Side-chain changes in an antibody Fv modelled against a plant 14-3-3 protein

The starting design is an antibody Fv with no reliably predicted position on its target, a 14-3-3 protein from land plants (Embryophyta). All structures and binding effects described here come from computation rather than experiment.

Target sequence: MKGDYHRYLAEFKTGAERKEAAESTLSAYKSAQDIATAELAPTHPIRLGLALNFSVFYYEILNSPDRACNLAKQAFDEAIAELDTLGEESYKDSTLIIFFIAVET

Starting design: VH: DVHLQESGPGLVKPSQSLSLTCYVTGYSGTARALWTWIRQFPGNKLEWMGYISSTGKTAYNPSLKNRISITRDTSKNQFFLKLNSVTAEDTASYYCAALISLGITSFAYWGQGTTLTVSS VL: QIVLTQSPAIMSASPGEKVTLTCSASSTVKLYLFYWYQQKPGSSPKLWIYSTSNLASGVPARFSGSGSGTSYSLTISSLEAEDGASYFCHQIGVYSQTFGGGTKLEIK

Predicted complex (target, then binder):
């Protein structure tokens, strides 16, 4: 049953490739988060969008609901702190993203 | 590219529970999403029933709060509606929907709907 | 909970006319969390306009949306026969979402 053995090996490799892809994606998110935190304001739509997508990745792909929630809460708290010093009109473009982050906290 | 399909019974007796499944395809798992149940009554009025977020947070219409449950199985790309203690007033077309955001662009995908009749 | 009022429930217009549909909110709504849907008989609603003024994919350029605060509108600059449908407004909140009662646009 050589064909069955080769099929089993392919299924195992596919599982290993999925884990490797997830680890590569996690590394990319962490690098992007570091750059966004260093270069963009907490209310910037790119920084907020990244934080939310990273939170969803933790939940959907890594099955890590606590990390997903903590990341969303941190982004929300930082954004709200800056918004409290500025008017809502200054950050209208970020309103949709802040809404989705609020859902996750 | 996201597609949703409702599945469930077409007829339920009063006081029983309604259970519906939404099958989701074409979702990558990285976009912002609210996995939503909406119903449309005879006369075309729409009612938001509730959502479950990508991270499992729920919100429900206050009028349904003590009868409704929305859950999700991320491993199967499915989410579920349970509505307890149904009456004739729950007769409607039931839709699953996804409000998805990518960047500043929003997408709303609706299933084709399934009609539920509550009858003695 | 925010109530969205669309009035009248039925509106008639002829091809080529400019049509404006309105939606009033009982309290202020965020314009980026305000949406319009088109529904034809036998079909599910379709996203038509998102975040008050952005056309969904495939929506003709004759459609536009505007508004802020408690007053929102959908405008068709030159009505086409295919535009006959029901139109619903929708506001989104973290804890509650509501739809307007809809306006059925009939083509004369």

Binder residues are marked HC (heavy chain) or LC (light chain) and numbered sequentially along each chain, not by an antibody scheme. Each step alters the parent, the best design so far, and is compared with it.

Step 1 combines HC Thr55 to Ile, HC Ser101 to Pro and LC Val94 to Trp, and is predicted to be unfavorable for binding. These changes add nonpolar surface to CDR-H2, CDR-H3 and CDR-L3, but neither design docks convincingly, so contacts cannot explain the result.

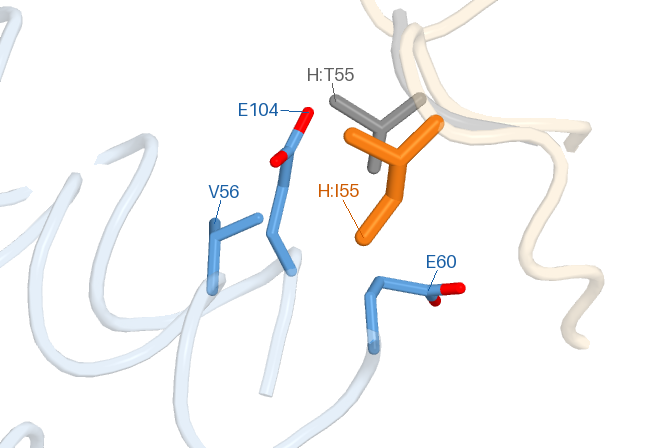
HC Thr55 to Ile near target Val56, Glu60 and Glu104, with the old binder overlaid on the new pose (old side chain gray, new orange, target residues blue). Each close-up shows one of several predicted models, with close polar atoms joined by dashes; only those that persist from model to model count as bonds in the text.

Step 2 changes HC Ser53 to Ile, and predicted binding goes down. A branched hydrocarbon replaces a small hydroxyl side chain in CDR-H2, and the placement of the Fv stays uncertain.

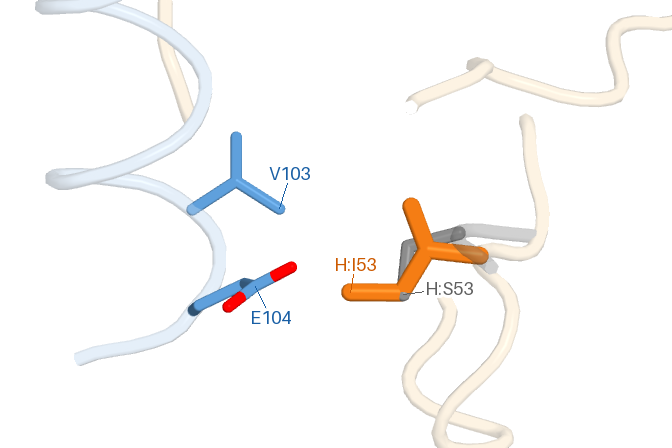
HC Ser53 to Ile near target Val103 and Glu104, with the old binder overlaid on the new pose.

With HC Tyr27 to Asn and HC Ser53 to Gly in step 3, the modelled binder appears to hold the target less tightly. Trimming these CDR-H1 and CDR-H2 side chains yields no dependable pose to interpret.

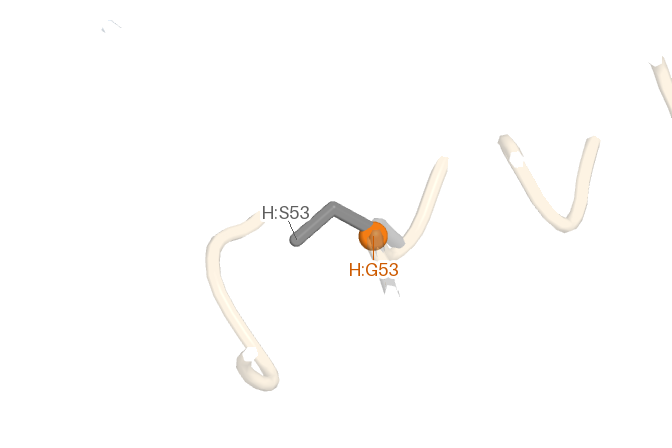
HC Ser53 to Gly, with the old binder overlaid on the new pose and no target residue near enough to draw.

In step 4, HC Thr30 to Val, HC Arg32 to Tyr and HC Leu34 to Pro together loosen predicted binding. CDR-H1 loses a charge and gains a backbone constraint, again without a trustworthy pose. The starting design remains the parent.

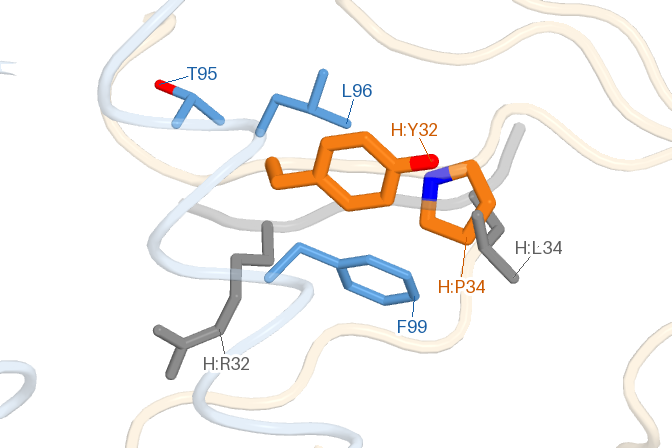
HC Arg32 to Tyr and HC Leu34 to Pro near target Thr95, Leu96 and Phe99, with the old binder overlaid on the new pose.

Step 5 pairs HC Ser101 to Leu with HC Ile104 to Thr, and the computed effect is a large increase in binding. The Fv now has a defined position on the target's helices. In CDR-H3, HC Leu101 rests against target Leu96, Ile97 and Phe100, while HC Thr104 meets target Asp93. Leucine plausibly suits the nonpolar patch and threonine its acidic edge, although their contributions cannot be separated. Both changes are carried forward.

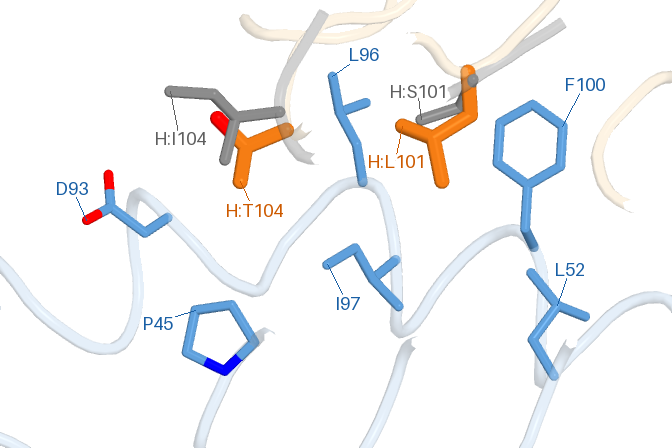
HC Ser101 to Leu and HC Ile104 to Thr with target Pro45, Leu52, Asp93, Leu96, Ile97 and Phe100.

For the HC Thr55 to Leu variant in step 6, predicted binding strength grows. Threonine contacts target Val56, Tyr59 and Glu104 and hydrogen-bonds to the glutamate. Leucine keeps these neighbors, reaches target Ser55, Ala68 and Cys69, and makes a backbone hydrogen bond to Glu104. HC Ser54 also gains a backbone bond to that glutamate, and framework HC Thr74 meets target Glu60. The longer side chain probably fills a largely nonpolar pocket better, and this variant becomes the parent.

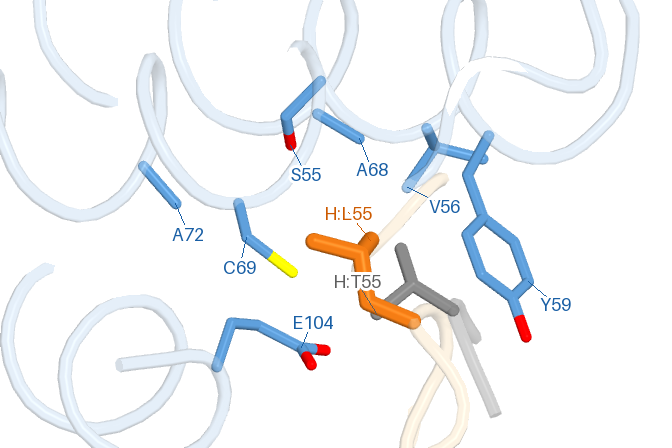
HC Thr55 to Leu with target Ser55, Val56, Tyr59, Ala68, Cys69, Ala72 and Glu104.

In step 7, HC Arg32 to Leu with LC Leu33 to Phe is predicted to be strongly unfavorable. HC residue 32, in CDR-H1, keeps target Leu52 and adds Phe100. LC residue 33, in CDR-L1, keeps target Leu96 and Phe99 and adds Thr95. HC Ala31 loses target Val56, but the contacts otherwise offer little explanation for so large a decline.

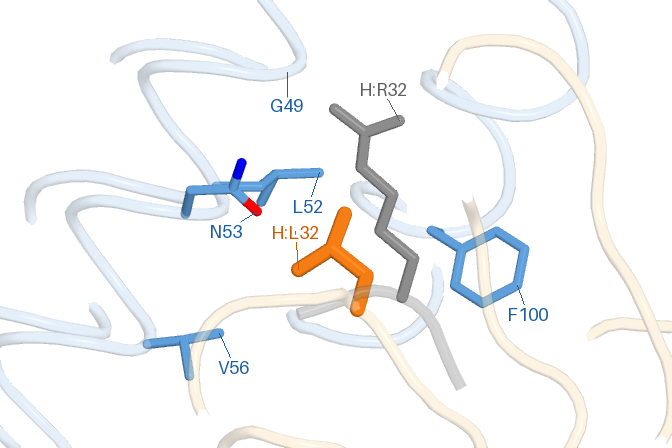
HC Arg32 to Leu with target Gly49, Leu52, Asn53, Val56 and Phe100.

Step 8 returns HC Leu55 to Thr and HC Thr104 to Ile, and predicted binding is sharply down. HC Ile104 still meets target Asp93. HC Thr55 hydrogen-bonds to target Tyr59 and Glu104 but no longer reaches Ser55, Ala68 or Cys69, and the contacts gained by HC Ser54 and HC Thr74 disappear. The emptier pocket may account for part of the loss.

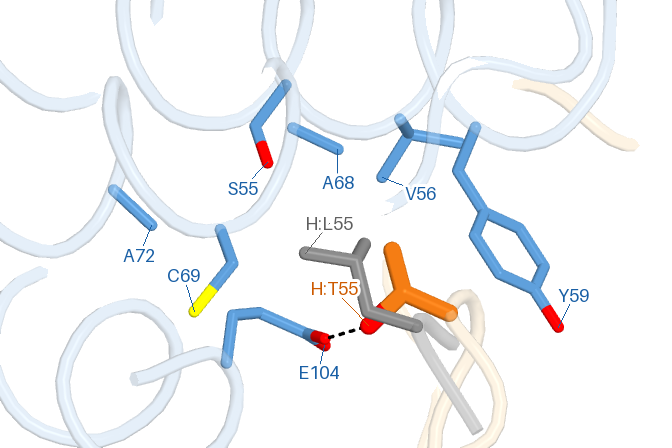
HC Leu55 to Thr with target Ser55, Val56, Tyr59, Ala68, Cys69, Ala72 and Glu104.

With HC Gly29 to Ala, HC Thr105 to Arg and LC Gly93 to Asp in step 9, the binder is expected to bind more tightly. HC Ala29 grazes target Val56 and Glu60, where glycine had no lasting contact. HC residue 105 only brushes target Leu96 before and after, as LC residue 93 does target Phe99. Replacing glycines may steady the loops, but these faint contacts identify no cause. All three changes enter the parent.

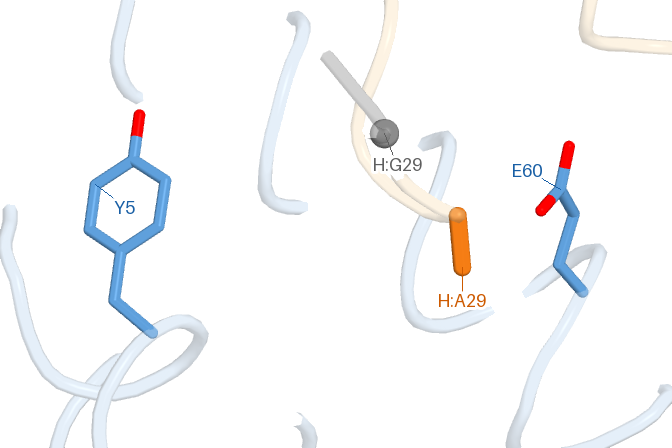
HC Gly29 to Ala with target Tyr5 and Glu60.

Introduced alone in step 10, HC Leu55 to Thr greatly loosens predicted binding. Threonine hydrogen-bonds to target Glu104 but gives up Ser55, Ala68 and Cys69. HC Ser54 loses its backbone bond, HC Thr74 leaves target Glu60, and HC Ser106 leaves target Phe100. This isolated change suggests that the leucine helps seat the wider interface.

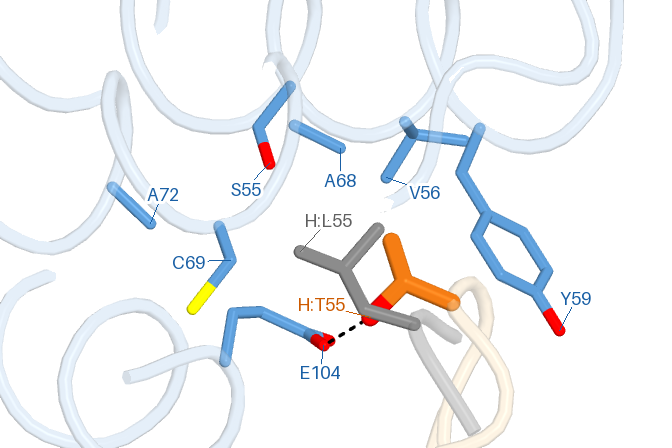
HC Leu55 to Thr with target Ser55, Val56, Tyr59, Ala68, Cys69, Ala72 and Glu104.

Step 11 changes LC Asp93 to Glu, and the computed effect is a decrease in binding. Either acid makes only glancing contact with target Phe99, yet HC Thr104 loses target Asp93 and HC Ser106 loses target Phe100. Since charge is conserved, the extra length may disturb the neighboring CDR-H3. The parent is retained.

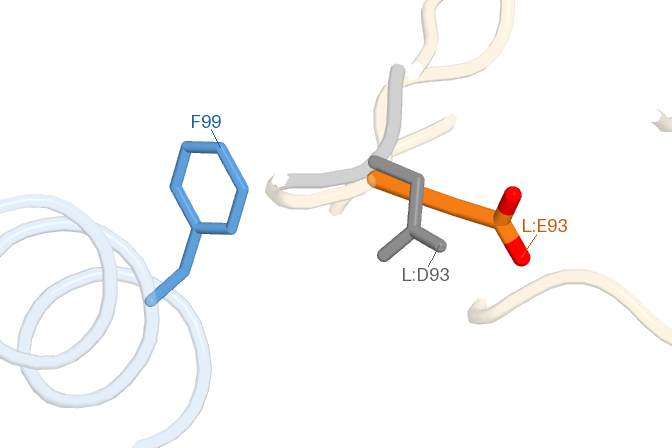
LC Asp93 to Glu with target Phe99.

For the step 12 variant, with HC Leu55 to Thr, LC Lys30 to Arg and LC Leu31 to Ile, predicted binding strength shrinks markedly. Neither LC position holds a steady contact before or after. HC Thr55 again falls short of target Ser55, Ala68 and Cys69, which could suffice to explain the decline, and LC Tyr32 also loses target Leu96.

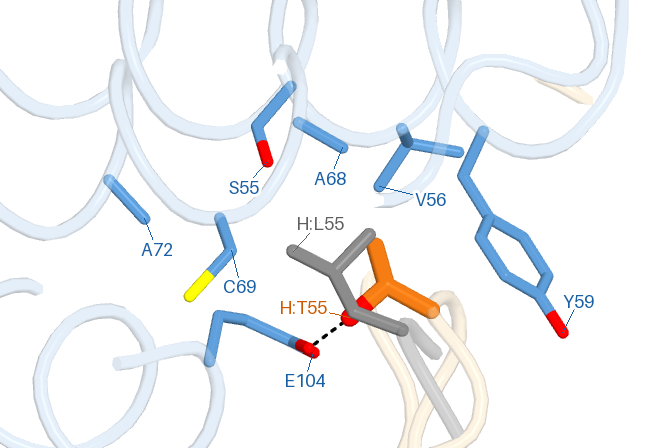
HC Leu55 to Thr with target Ser55, Val56, Tyr59, Ala68, Cys69, Ala72 and Glu104.

In step 13, HC Leu99 to Tyr is unfavorable for predicted binding. This CDR-H3 leucine lies against target Phe100, whereas tyrosine scarcely reaches it. HC Thr74, HC Thr104 and HC Ser106 also lose contacts, suggesting that the larger, more polar ring fits poorly and shifts the interface. Leucine is kept.

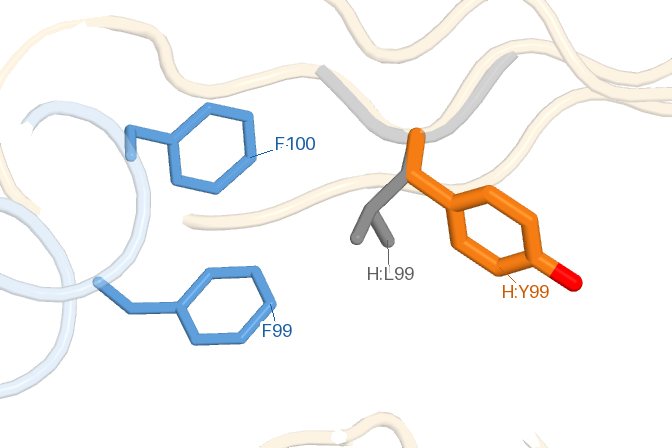
HC Leu99 to Tyr with target Phe99 and Phe100.

Step 14 combines HC Arg32 to Leu with LC Asp93 to Tyr, and predicted binding drops steeply. In this parent the arginine contacts target Leu52 and hydrogen-bonds to Asn53. Leucine trades Asn53 for Phe100, while LC Tyr93 merely skims target Phe99, as aspartate did. HC Ser106 and LC Tyr32 both lose target Leu96. The missing hydrogen bond may contribute, but neither change is isolated.

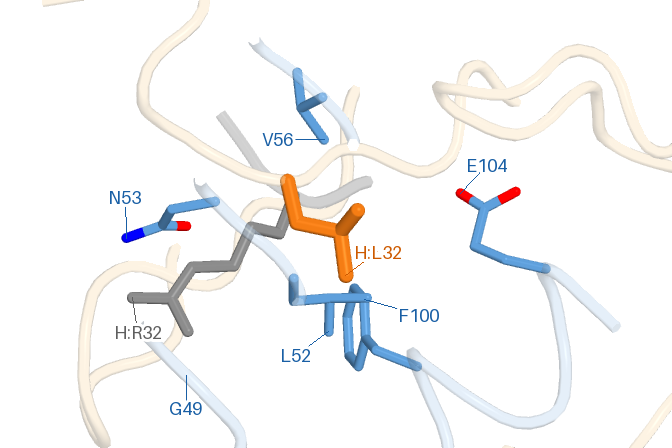
HC Arg32 to Leu with target Gly49, Leu52, Asn53, Val56, Phe100 and Glu104.

With HC Leu55 to Thr and LC Asp93 to Gly in step 15, the modelled binder appears to bind far less tightly. The marginal contact of LC residue 93 with target Phe99 is unchanged. The lost contacts match those seen with HC Thr55 alone, so the glycine's effect cannot be judged.

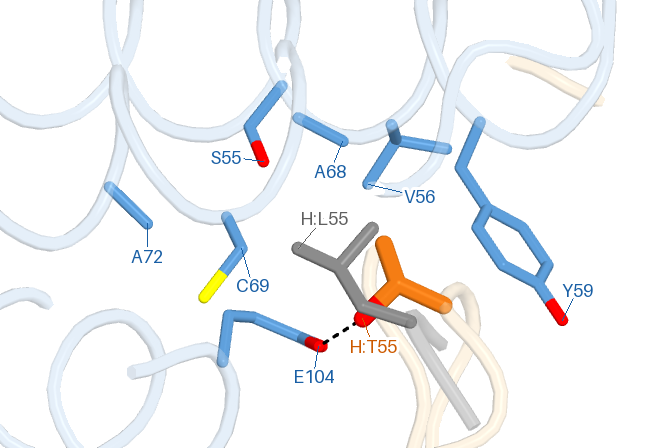
HC Leu55 to Thr with target Ser55, Val56, Tyr59, Ala68, Cys69, Ala72 and Glu104.

In step 16, HC Arg32 to Phe, HC Ser54 to Ala and LC Leu33 to Phe greatly loosen predicted binding. HC Phe32 contacts target Leu52, Phe100 and Glu104 but forfeits the bond to Asn53. HC Ala54 preserves the backbone bond to target Glu104, and LC Phe33 adds target Thr95. HC Ser106 loses target Leu96 and Phe100, so the added rings may displace existing packing.

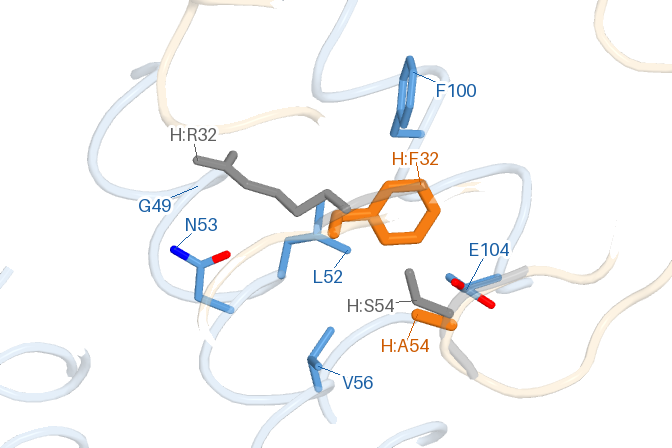
HC Arg32 to Phe and HC Ser54 to Ala with target Gly49, Leu52, Asn53, Val56, Phe100 and Glu104.

The best design is the one from step 9, carrying HC Ala29, Leu55, Leu101, Thr104 and Arg105 and LC Asp93. It is predicted to bind far better than the starting design, with moderate confidence in the modelled interface.

Final design: VH: DVHLQESGPGLVKPSQSLSLTCYVTGYSATARALWTWIRQFPGNKLEWMGYISSLGKTAYNPSLKNRISITRDTSKNQFFLKLNSVTAEDTASYYCAALILLGTRSFAYWGQGTTLTVSS VL: QIVLTQSPAIMSASPGEKVTLTCSASSTVKLYLFYWYQQKPGSSPKLWIYSTSNLASGVPARFSGSGSGTSYSLTISSLEAEDGASYFCHQIDVYSQTFGGGTKLEIK

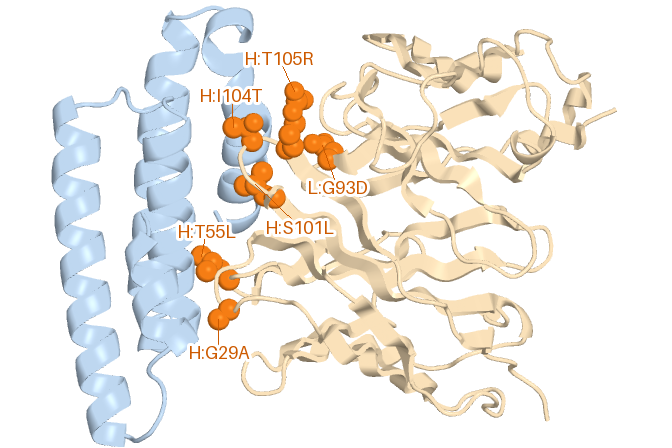
The final complex, with the target pale blue, the binder pale orange and side chains that differ from the start as orange spheres.

The predictions favor aliphatic side chains on two helical surfaces of this target. The clearest preference is for leucine over threonine at HC 55, in the pocket around target Val56, Tyr59, Ala68 and Cys69. The patch of target Leu96, Ile97, Phe99, Phe100 and Val103 takes leucines at HC 34, 99 and 101 and LC 33, supported by LC Tyr32, Ile92 and Val94. Polar partners line the edges: HC Ser53 and the backbone of HC 54 and 55 hydrogen-bond to target Glu104, HC Arg32 bonds to target Asn53, HC Arg72 forms a salt bridge with target Glu60, and HC Thr104 lies against target Asp93.

The predictions disfavor shortening HC Leu55, placing tyrosine at HC 99 and lengthening LC Asp93 to glutamate. Nonpolar or aromatic replacements of HC Arg32 and phenylalanine at LC 33 also fare poorly, although each is seen only alongside other changes. Nonpolar bulk appears to help where it fills a matching space and leaves the surrounding contacts intact.